# Substitutions in a minibinder against LptC

The target was LptC, a periplasmic lipopolysaccharide export protein from a Poribacteria bacterium.

Target sequence: MDAPEVEEALRRLLILSLIALHFIGCSNEKIRSPSESERKLNYQLWGFSAEHRRDGRLRWRVRGRKAVFLKDGRVKITDPLLVIFDMGEKAAVIKGEEGEVDQNREDVKITGEVEGISRKGRFYTQEVIWRDSQGKLFAPGEVKVVKGKSRVWGRKMISDPNMKFIELKEVKFNVRSEDEKHVEELPPTPED

Starting binder sequence: QQVVVVVVVRPTDDDERTVTVSIVIKDKNGNPVFIIRGQMKVESPSDRRAAALILVKLSRQQQ

Backbone model:
């Protein structure tokens, strides 16, 4: 769909909206009283999808069962599926319970039982942020990284979308040792 | 910075209560930079017009 056809549709849509407001809107057309529910957050789309392009290239696409447009310009997404592209190829697919597109429509945050699958590995976390201008994934909390048969736990992951270069801080190993069993056999607490 | 926002709202099939929404945000050169699609359920024809107007406003609030 070319820009002229889309722009003409916008004009018609805007004119229809203005005419409708003129017609009856001055007396009856109130924005529905936003109640205590999610509907007072206003505008919901179902079967939602969005894509971000930069320099004519598709950078990411997100889909969700439902999206809510917030007044501050953020878009909150239920059951998000984010696809990140690198050089025209799928680099990562990330899903979670909730998503959020930032006010600038460049970054996407996925939260809740997050699973990311890339060409070079997988990661599991509770929150991940795609920062499109940097071309990096950021997971600020604990992360499990799986590459082949290797499993690594850490925090504050920074990675390219293909998981070629992964930075982890505060690396933790899940080590079960005799020391842990020893601790379970603590002597009785003295009484006063 | 010039940003063109295009919003299209169409009835889905013959169901006046379900509309298809498309939003295209373009840069100053006419290249799409953000595209949104979805369906919206409206309770009345006035809700459809109000929803379209508000989507245009929300799409323009970005810098």
């Amino acid at each position: 769909m070319d820009a002229p056809e889309v722009e003409e549709a916008l004009r018609r849509l805007l004119i229809l909206s203005l005419i409708a407001l003129h017609f009856i809107g001055c007396s009856n057309e109130k924005i529905r009283s936003p109640s205590e529910s999610e509907r007072k957050l206003n505008y919901q789309l179902w079967g939602f999808s969005a894509e971000h392009r930069r320099d004519g290239r598709l950078r990411w696409r997100v889909r969700g069962r439902k999206a809510v447009f917030l007044k501050d310009g953020r878009v909150k997404i239920t059951d998000p599926l984010l696809v990140i592209f690198d050089m025209g190829e799928k680099a990562a697919v990330i899903k979670g319970e909730e998503g959020e597109v930032d006010q600038n429509r460049e970054d996407v945050k996925i939260t809740g039982e997050v699973e990311g699958i890339s060409r070079k590995g997988r990661f599991y976390t509770q929150e991940v942020i795609w920062r499109d201008s940097q071309g990096k994934l950021f997971a600020p909390g604990e992360v499990k990284v799986v590459k082949g048969k290797s499993r690594v736990w850490g925090r504050k992951m920074i990675s390219d979308p293909n998981m070629k270069f992964i930075e982890l801080k505060e690396v933790k190993f899940n080590v079960r040792s005799e020391d842990e069993k020893h601790v379970e056999e603590l002597p009785p607490t003295p009484e006063d | 910075q010039q940003v063109v926002v295009v919003v299209v709202v169409r009835p889905t099939d013959d169901d006046e209560r379900t509309v298809t929404v498309s939003i295209v945000i373009k840069d100053k050169n006419g290249n799409p930079v953000f595209i949104i699609r979805g369906q919206m359920k409206v309770e009345s024809p006035s809700d459809r017009r109000a929803a379209a107007l508000i989507l245009v406003k929300l799409s323009r609030q970005q810098q």

The 63-residue binder laid its third strand alongside a target strand, making backbone hydrogen bonds to the target's Trp46, Ser49, Glu51 and Arg53. The binder's helix rested against the target's Tyr43, Phe69 and Arg105.

Nothing was measured in a lab: every structure and outcome was computed. Each variant changed two binder residues and was compared with the reference, the best design up to that point.

## Phenylalanine in place of Val8, glutamate in place of Phe34

Assessed with Phe8 and Glu34, the binder was predicted to fall far short of the reference. No reliable pose emerged. Phe34 had packed against a target patch including Ala50, Glu51 and Trp60, where glutamate might be repelled by Glu51. Val8 had no steady target contact, but a ring there could have disturbed the binder's fold.

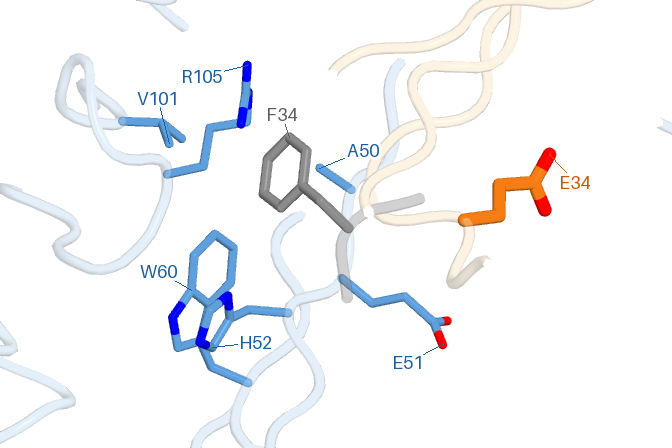
Glutamate in place of Phe34, laid onto the earlier pose near the target's Glu51, His52 and Trp60, with the old side chain gray, the new one orange and target residues blue. Only one of the repeated predictions is pictured each time, with dashes for its possible hydrogen bonds; only those that persist from model to model count as bonds in the text.

## Histidine in place of Val9, tyrosine in place of Ile36

The His9 and Tyr36 variant engaged the target about as strongly as the reference in the model. Tyr36 kept isoleucine's packing on the target's Phe48 and Phe69, added Ala50 and hydrogen-bonded to Arg105. The pose shifted and the binder's Phe34 lost some packing, perhaps offsetting those gains. Position 9 stayed off the interface.

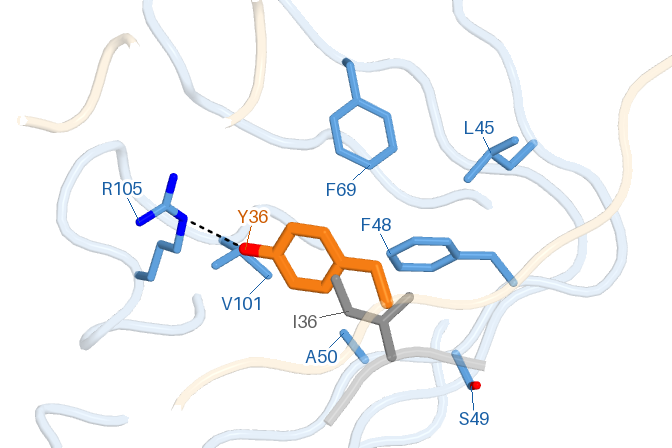
Tyrosine in place of Ile36, with the target's Phe48, Ala50, Phe69 and Arg105.

## Asparagine in place of Ile36, phenylalanine in place of Arg37

In silico, Asn36 and Phe37 lowered the expected affinity. The model found no dependable pose. Arg37 had bonded to the target's Ser49 through its backbone, which phenylalanine could also do. The likelier cause was small, polar asparagine facing the target's Phe48 and Phe69, though neither substitution was tested alone.

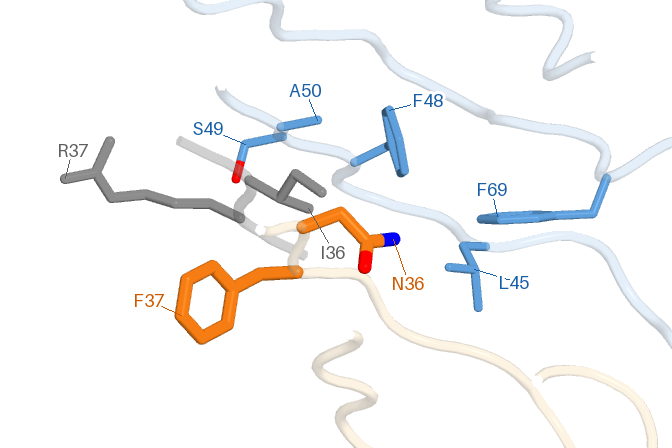
Asparagine in place of Ile36 and phenylalanine in place of Arg37, near the target's Phe48, Ser49 and Phe69.

## Glutamate in place of Pro32, lysine in place of Arg60

With Glu32 and Lys60, predicted binding held steady. Glutamate, like proline, only grazed the target's Arg53 despite their opposite charges, and position 60 made no lasting contact either way. A shifted pose brought the binder's Gln62 against the target's Gly73, to no evident benefit.

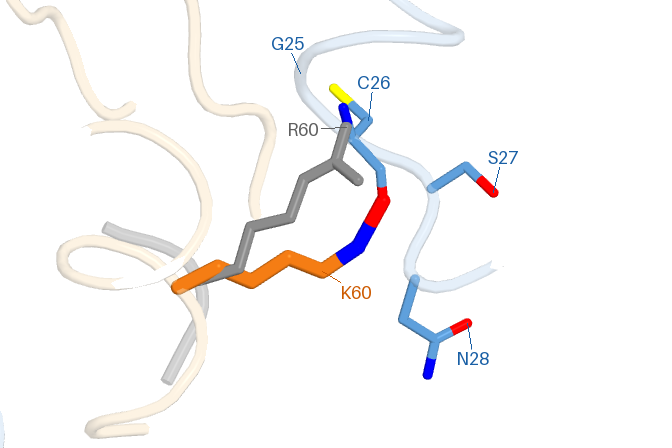
Lysine in place of Arg60, with the old binder laid onto the new pose, near the target's Cys26, Ser27 and Asn28.

## Alanine in place of Val33, glutamine in place of Phe34

Carrying Ala33 and Gln34, the binder formed a modelled interaction that roughly matched the reference. Ala33 kept the backbone pairing with the target's Arg53 but lost a hydrogen bond to His52. Of the phenylalanine's broad packing, Gln34 retained only the target's Arg105, and the pose shifted. Apparently this partly polar patch did not require a ring.

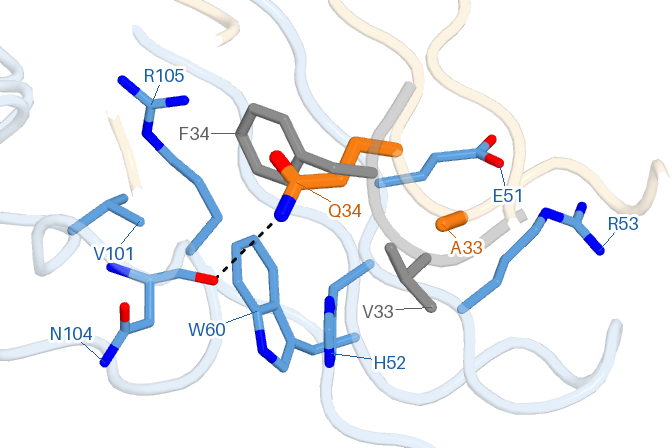
Glutamine in place of Phe34 and alanine in place of Val33, with the target's His52, Arg53 and Arg105.

## Aspartate in place of Ser44, asparagine in place of Asp47

Assessed with Asp44 and Asn47, the binder was predicted to perform like the reference. These positions, in a loop and early in the helix, had no steady target contact before or after, so moving a negative charge between them probably mattered little.

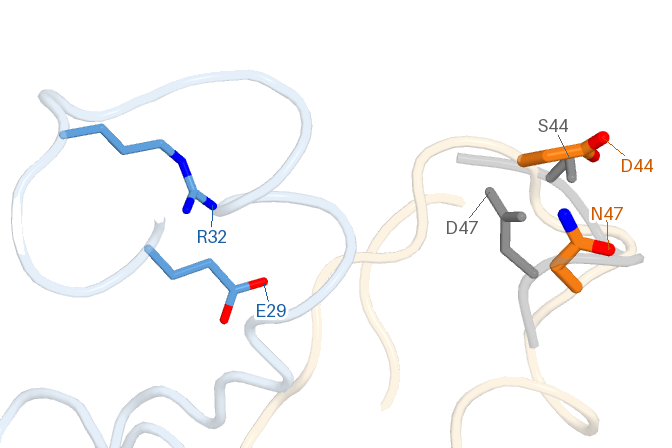
Asparagine in place of Asp47 and aspartate in place of Ser44, near the target's Glu29 and Arg32.

## Leucine in place of Val9, phenylalanine in place of Gly38

The Leu9 and Phe38 variant was predicted to engage the target far less strongly than the reference. It had no trustworthy pose. Gly38 had lain lightly against the target from Leu45 to Phe48, where a ring may have had no room between the paired strands. Position 9 had already tolerated histidine, making it the less likely cause.

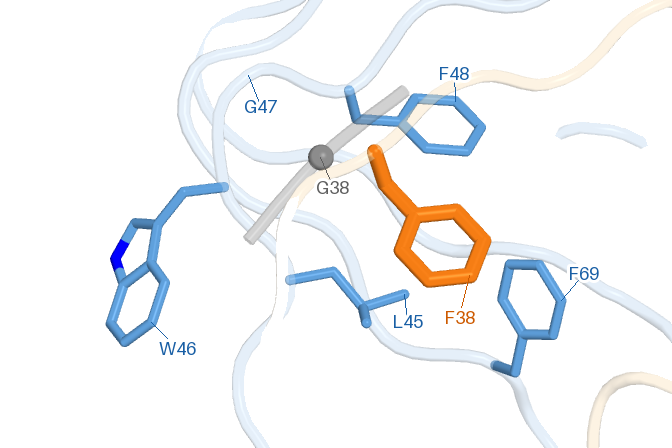
Phenylalanine in place of Gly38, with the target's Leu45, Trp46, Gly47 and Phe48.

## Isoleucine in place of Val7, glutamine in place of Arg37

In silico, Ile7 and Gln37 left the expected affinity about unchanged. Position 7 remained off the interface, and Gln37 kept the backbone bond to the target's Ser49, suggesting that arginine's charge was dispensable. The binder's helix lost contacts with the target's Lys71 and Arg105 as the pose shifted, at no apparent cost.

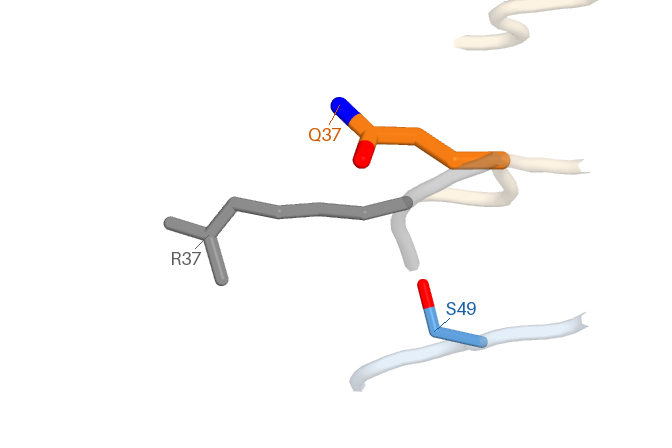
Glutamine in place of Arg37, beside the target's Ser49.

## Asparagine in place of Phe34, phenylalanine in place of Ile36

With Asn34 and Phe36, predicted binding improved, and this variant became the reference. Asn34 traded most of the old ring's packing for hydrogen bonds to the target's His52 and the backbone of Glu51 and Arg105. Phe36 kept isoleucine's contacts with the target's Phe48 and Phe69 and added Ala50 and Arg105 in a shifted pose. The pair plausibly matched an amide to polar partners and a ring to aromatic ones, though their shares could not be separated.

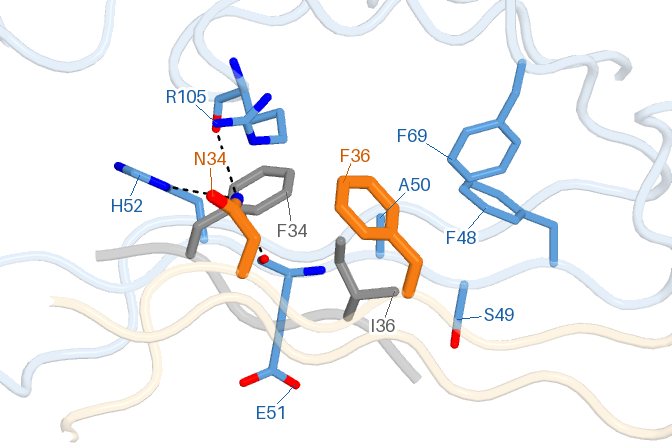
Asparagine in place of Phe34 and phenylalanine in place of Ile36, with the target's Phe48, His52, Phe69 and Arg105.

## Proline in place of Ile25, leucine in place of Gln63

Carrying Pro25 and Leu63, the binder formed a far weaker modelled interaction than the reference. Ile25 had packed on the target's Arg105 and Gln63 on its Gln103; both contacts vanished. The pose shifted, and the binder's Asn34 lost its bond to the target's Glu51. Proline lacks a backbone hydrogen to donate and may have distorted the second strand.

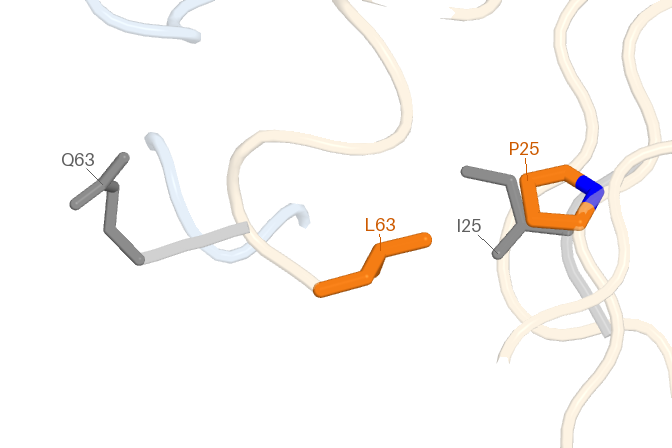
Leucine in place of Gln63 and proline in place of Ile25, with the old binder laid onto the new pose and no target residue close enough to draw.

## Glycine in place of Ile54, leucine in place of Ser59

Assessed with Gly54 and Leu59, the binder was predicted to outperform the reference, and it took over that role. Ile54 had packed on the target's Glu38 and Tyr43, whereas glycine merely brushed Tyr43. Leu59 kept serine's backbone bond to the target's Arg105 and added hydrophobic packing on Phe69. The binder's Met40 and Leu55 now reached the target's Tyr43, and its Lys41 met Trp46, so the pair may have let the binder settle more snugly.

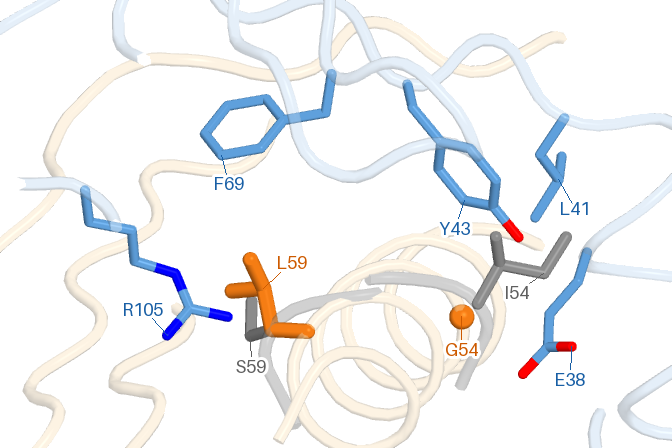
Leucine in place of Ser59 and glycine in place of Ile54, with the target's Tyr43, Phe69 and Arg105.

## Tyrosine in place of Arg10, lysine in place of Arg37

The Tyr10 and Lys37 variant engaged the target about as strongly as the reference in the model. Position 10 lost only a glancing contact with the target's Phe23. Lys37 preserved the bond to the target's Ser49, again suggesting that the backbone did the work there.

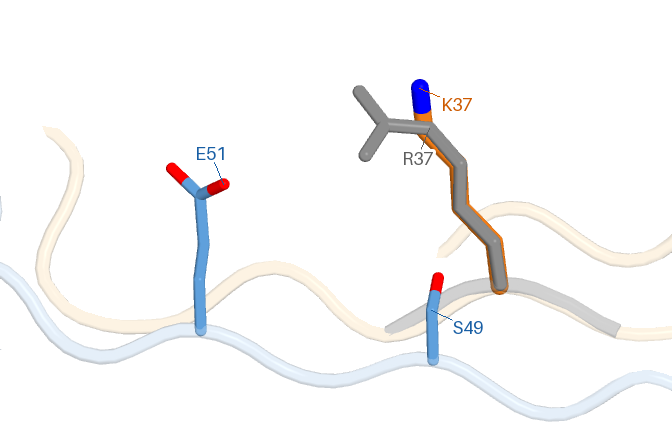
Lysine in place of Arg37, with the target's Ser49 and Glu51.

## Arginine in place of Pro45, glutamate in place of Gln62

In silico, Arg45 and Glu62 barely altered the expected affinity. Position 45 made no steady contact with either residue. Glu62 still packed on the target's Gly73 but lost glutamine's hydrogen bonds to Leu70 and Arg105. Bonds at this end of the helix apparently contributed little.

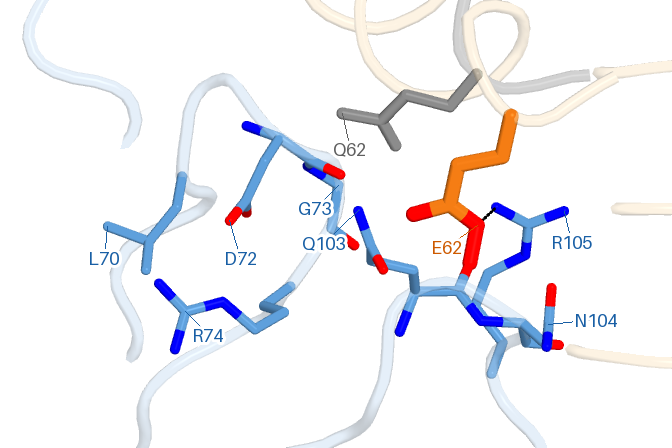
Glutamate in place of Gln62, with the target's Leu70, Gly73 and Arg105.

## Glutamate in place of Leu55, proline in place of Leu58

With Glu55 and Pro58, predicted binding weakened. Both leucines had packed on the target's Tyr43 and Phe69, with Leu55 also reaching Leu45 and Leu58 reaching Lys71. Neither replacement held a steady contact, and the binder adopted a different pose. A charge on this hydrophobic face or a proline within the helix could each have been responsible.

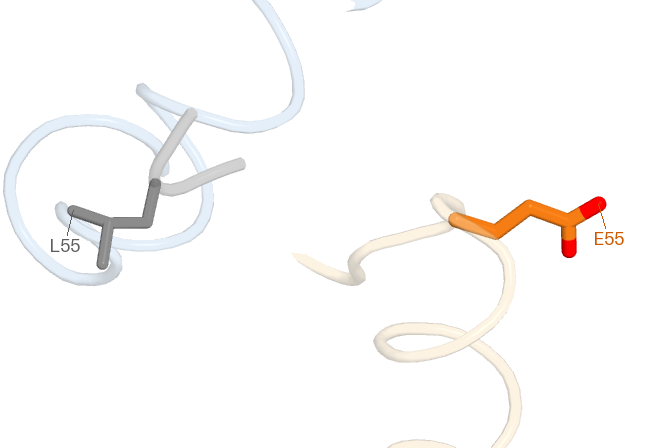
Glutamate in place of Leu55, with the old binder laid onto the new pose and no target residue close enough to draw.

## Leucine in place of Lys41, valine in place of Leu55

Carrying Leu41 and Val55, the binder formed a weaker modelled interaction than the reference. Position 41 gave up packing on the target's Trp46 and only skimmed the target's own Leu41. In a shifted pose, Val55 kept the target's Tyr43 and Phe69 but missed Leu45. Valine may have been too short, and it generally suits helices less well than leucine.

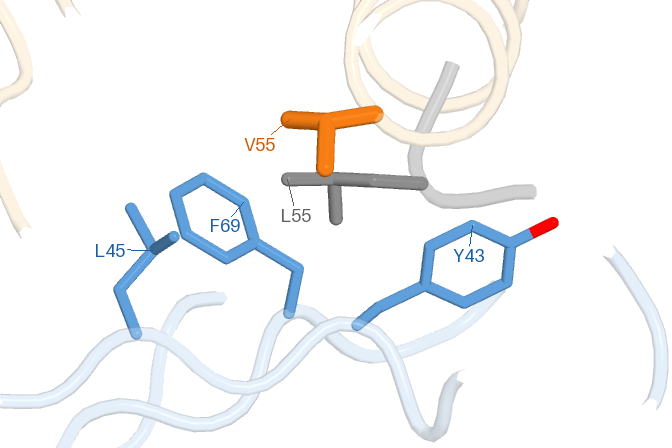
Valine in place of Leu55, with the target's Tyr43, Leu45 and Phe69.

## Threonine in place of Ile35, phenylalanine in place of Leu55

Assessed with Thr35 and Phe55, the binder was predicted to outperform the reference, and both were kept. Thr35 retained the backbone bond to the target's Glu51 but shed isoleucine's packing on it. Phe55 met the same target residues as leucine: Tyr43, Leu45 and Phe69. The pose shifted and a few contacts elsewhere disappeared, so contacts alone did not explain the gain; the larger ring may have filled the site better.

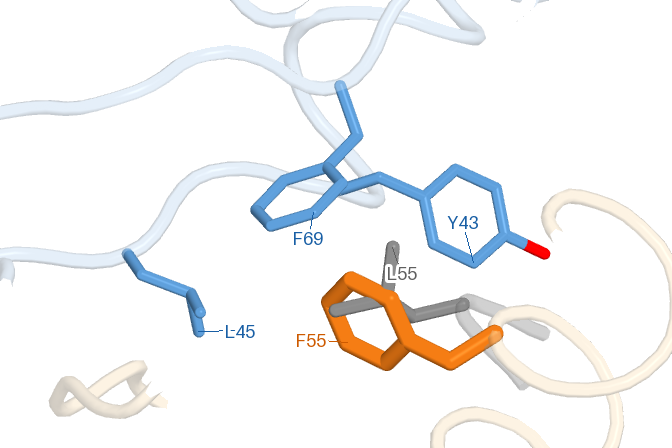
Phenylalanine in place of Leu55, with the target's Tyr43, Leu45 and Phe69.

## The final design and the target's preferences

The best design carried Asn34, Thr35, Phe36, Gly54, Phe55 and Leu59. It was predicted to bind far better than the starting design, with a confidently modelled interface.

Final binder sequence: QQVVVVVVVRPTDDDERTVTVSIVIKDKNGNPVNTFRGQMKVESPSDRRAAALGFVKLLRQQQ

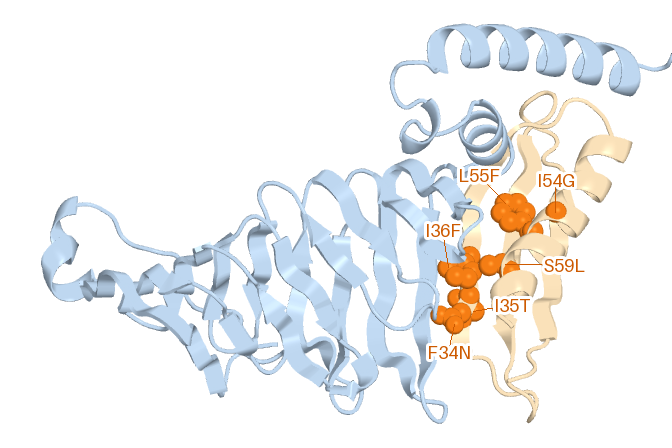
The whole final complex, with the target pale blue, the binder pale orange and side chains that differ from the start as orange spheres.

The predictions favored a binder strand paired with the target's Trp46, Ser49, Glu51 and Arg53, with some side-chain freedom at binder positions 33, 35 and 37. They favored asparagine at 34, facing the target's His52 and Arg105, together with phenylalanine at 36, against its Phe48 and Phe69. On the helix, they favored large hydrophobic residues at 55, 58 and 59 over the target's Tyr43, Leu45 and Phe69, while position 54 could be small. The binder's Val21 and Met40 also covered the target's Leu45, and its Ile25 rested on Arg105.

Because substitutions came in pairs, the cautions remain inferences. The predictions disfavored glutamate at binder position 34, a small polar residue at 36, bulk at 38, a short or charged residue at 55, and proline at 25 or 58.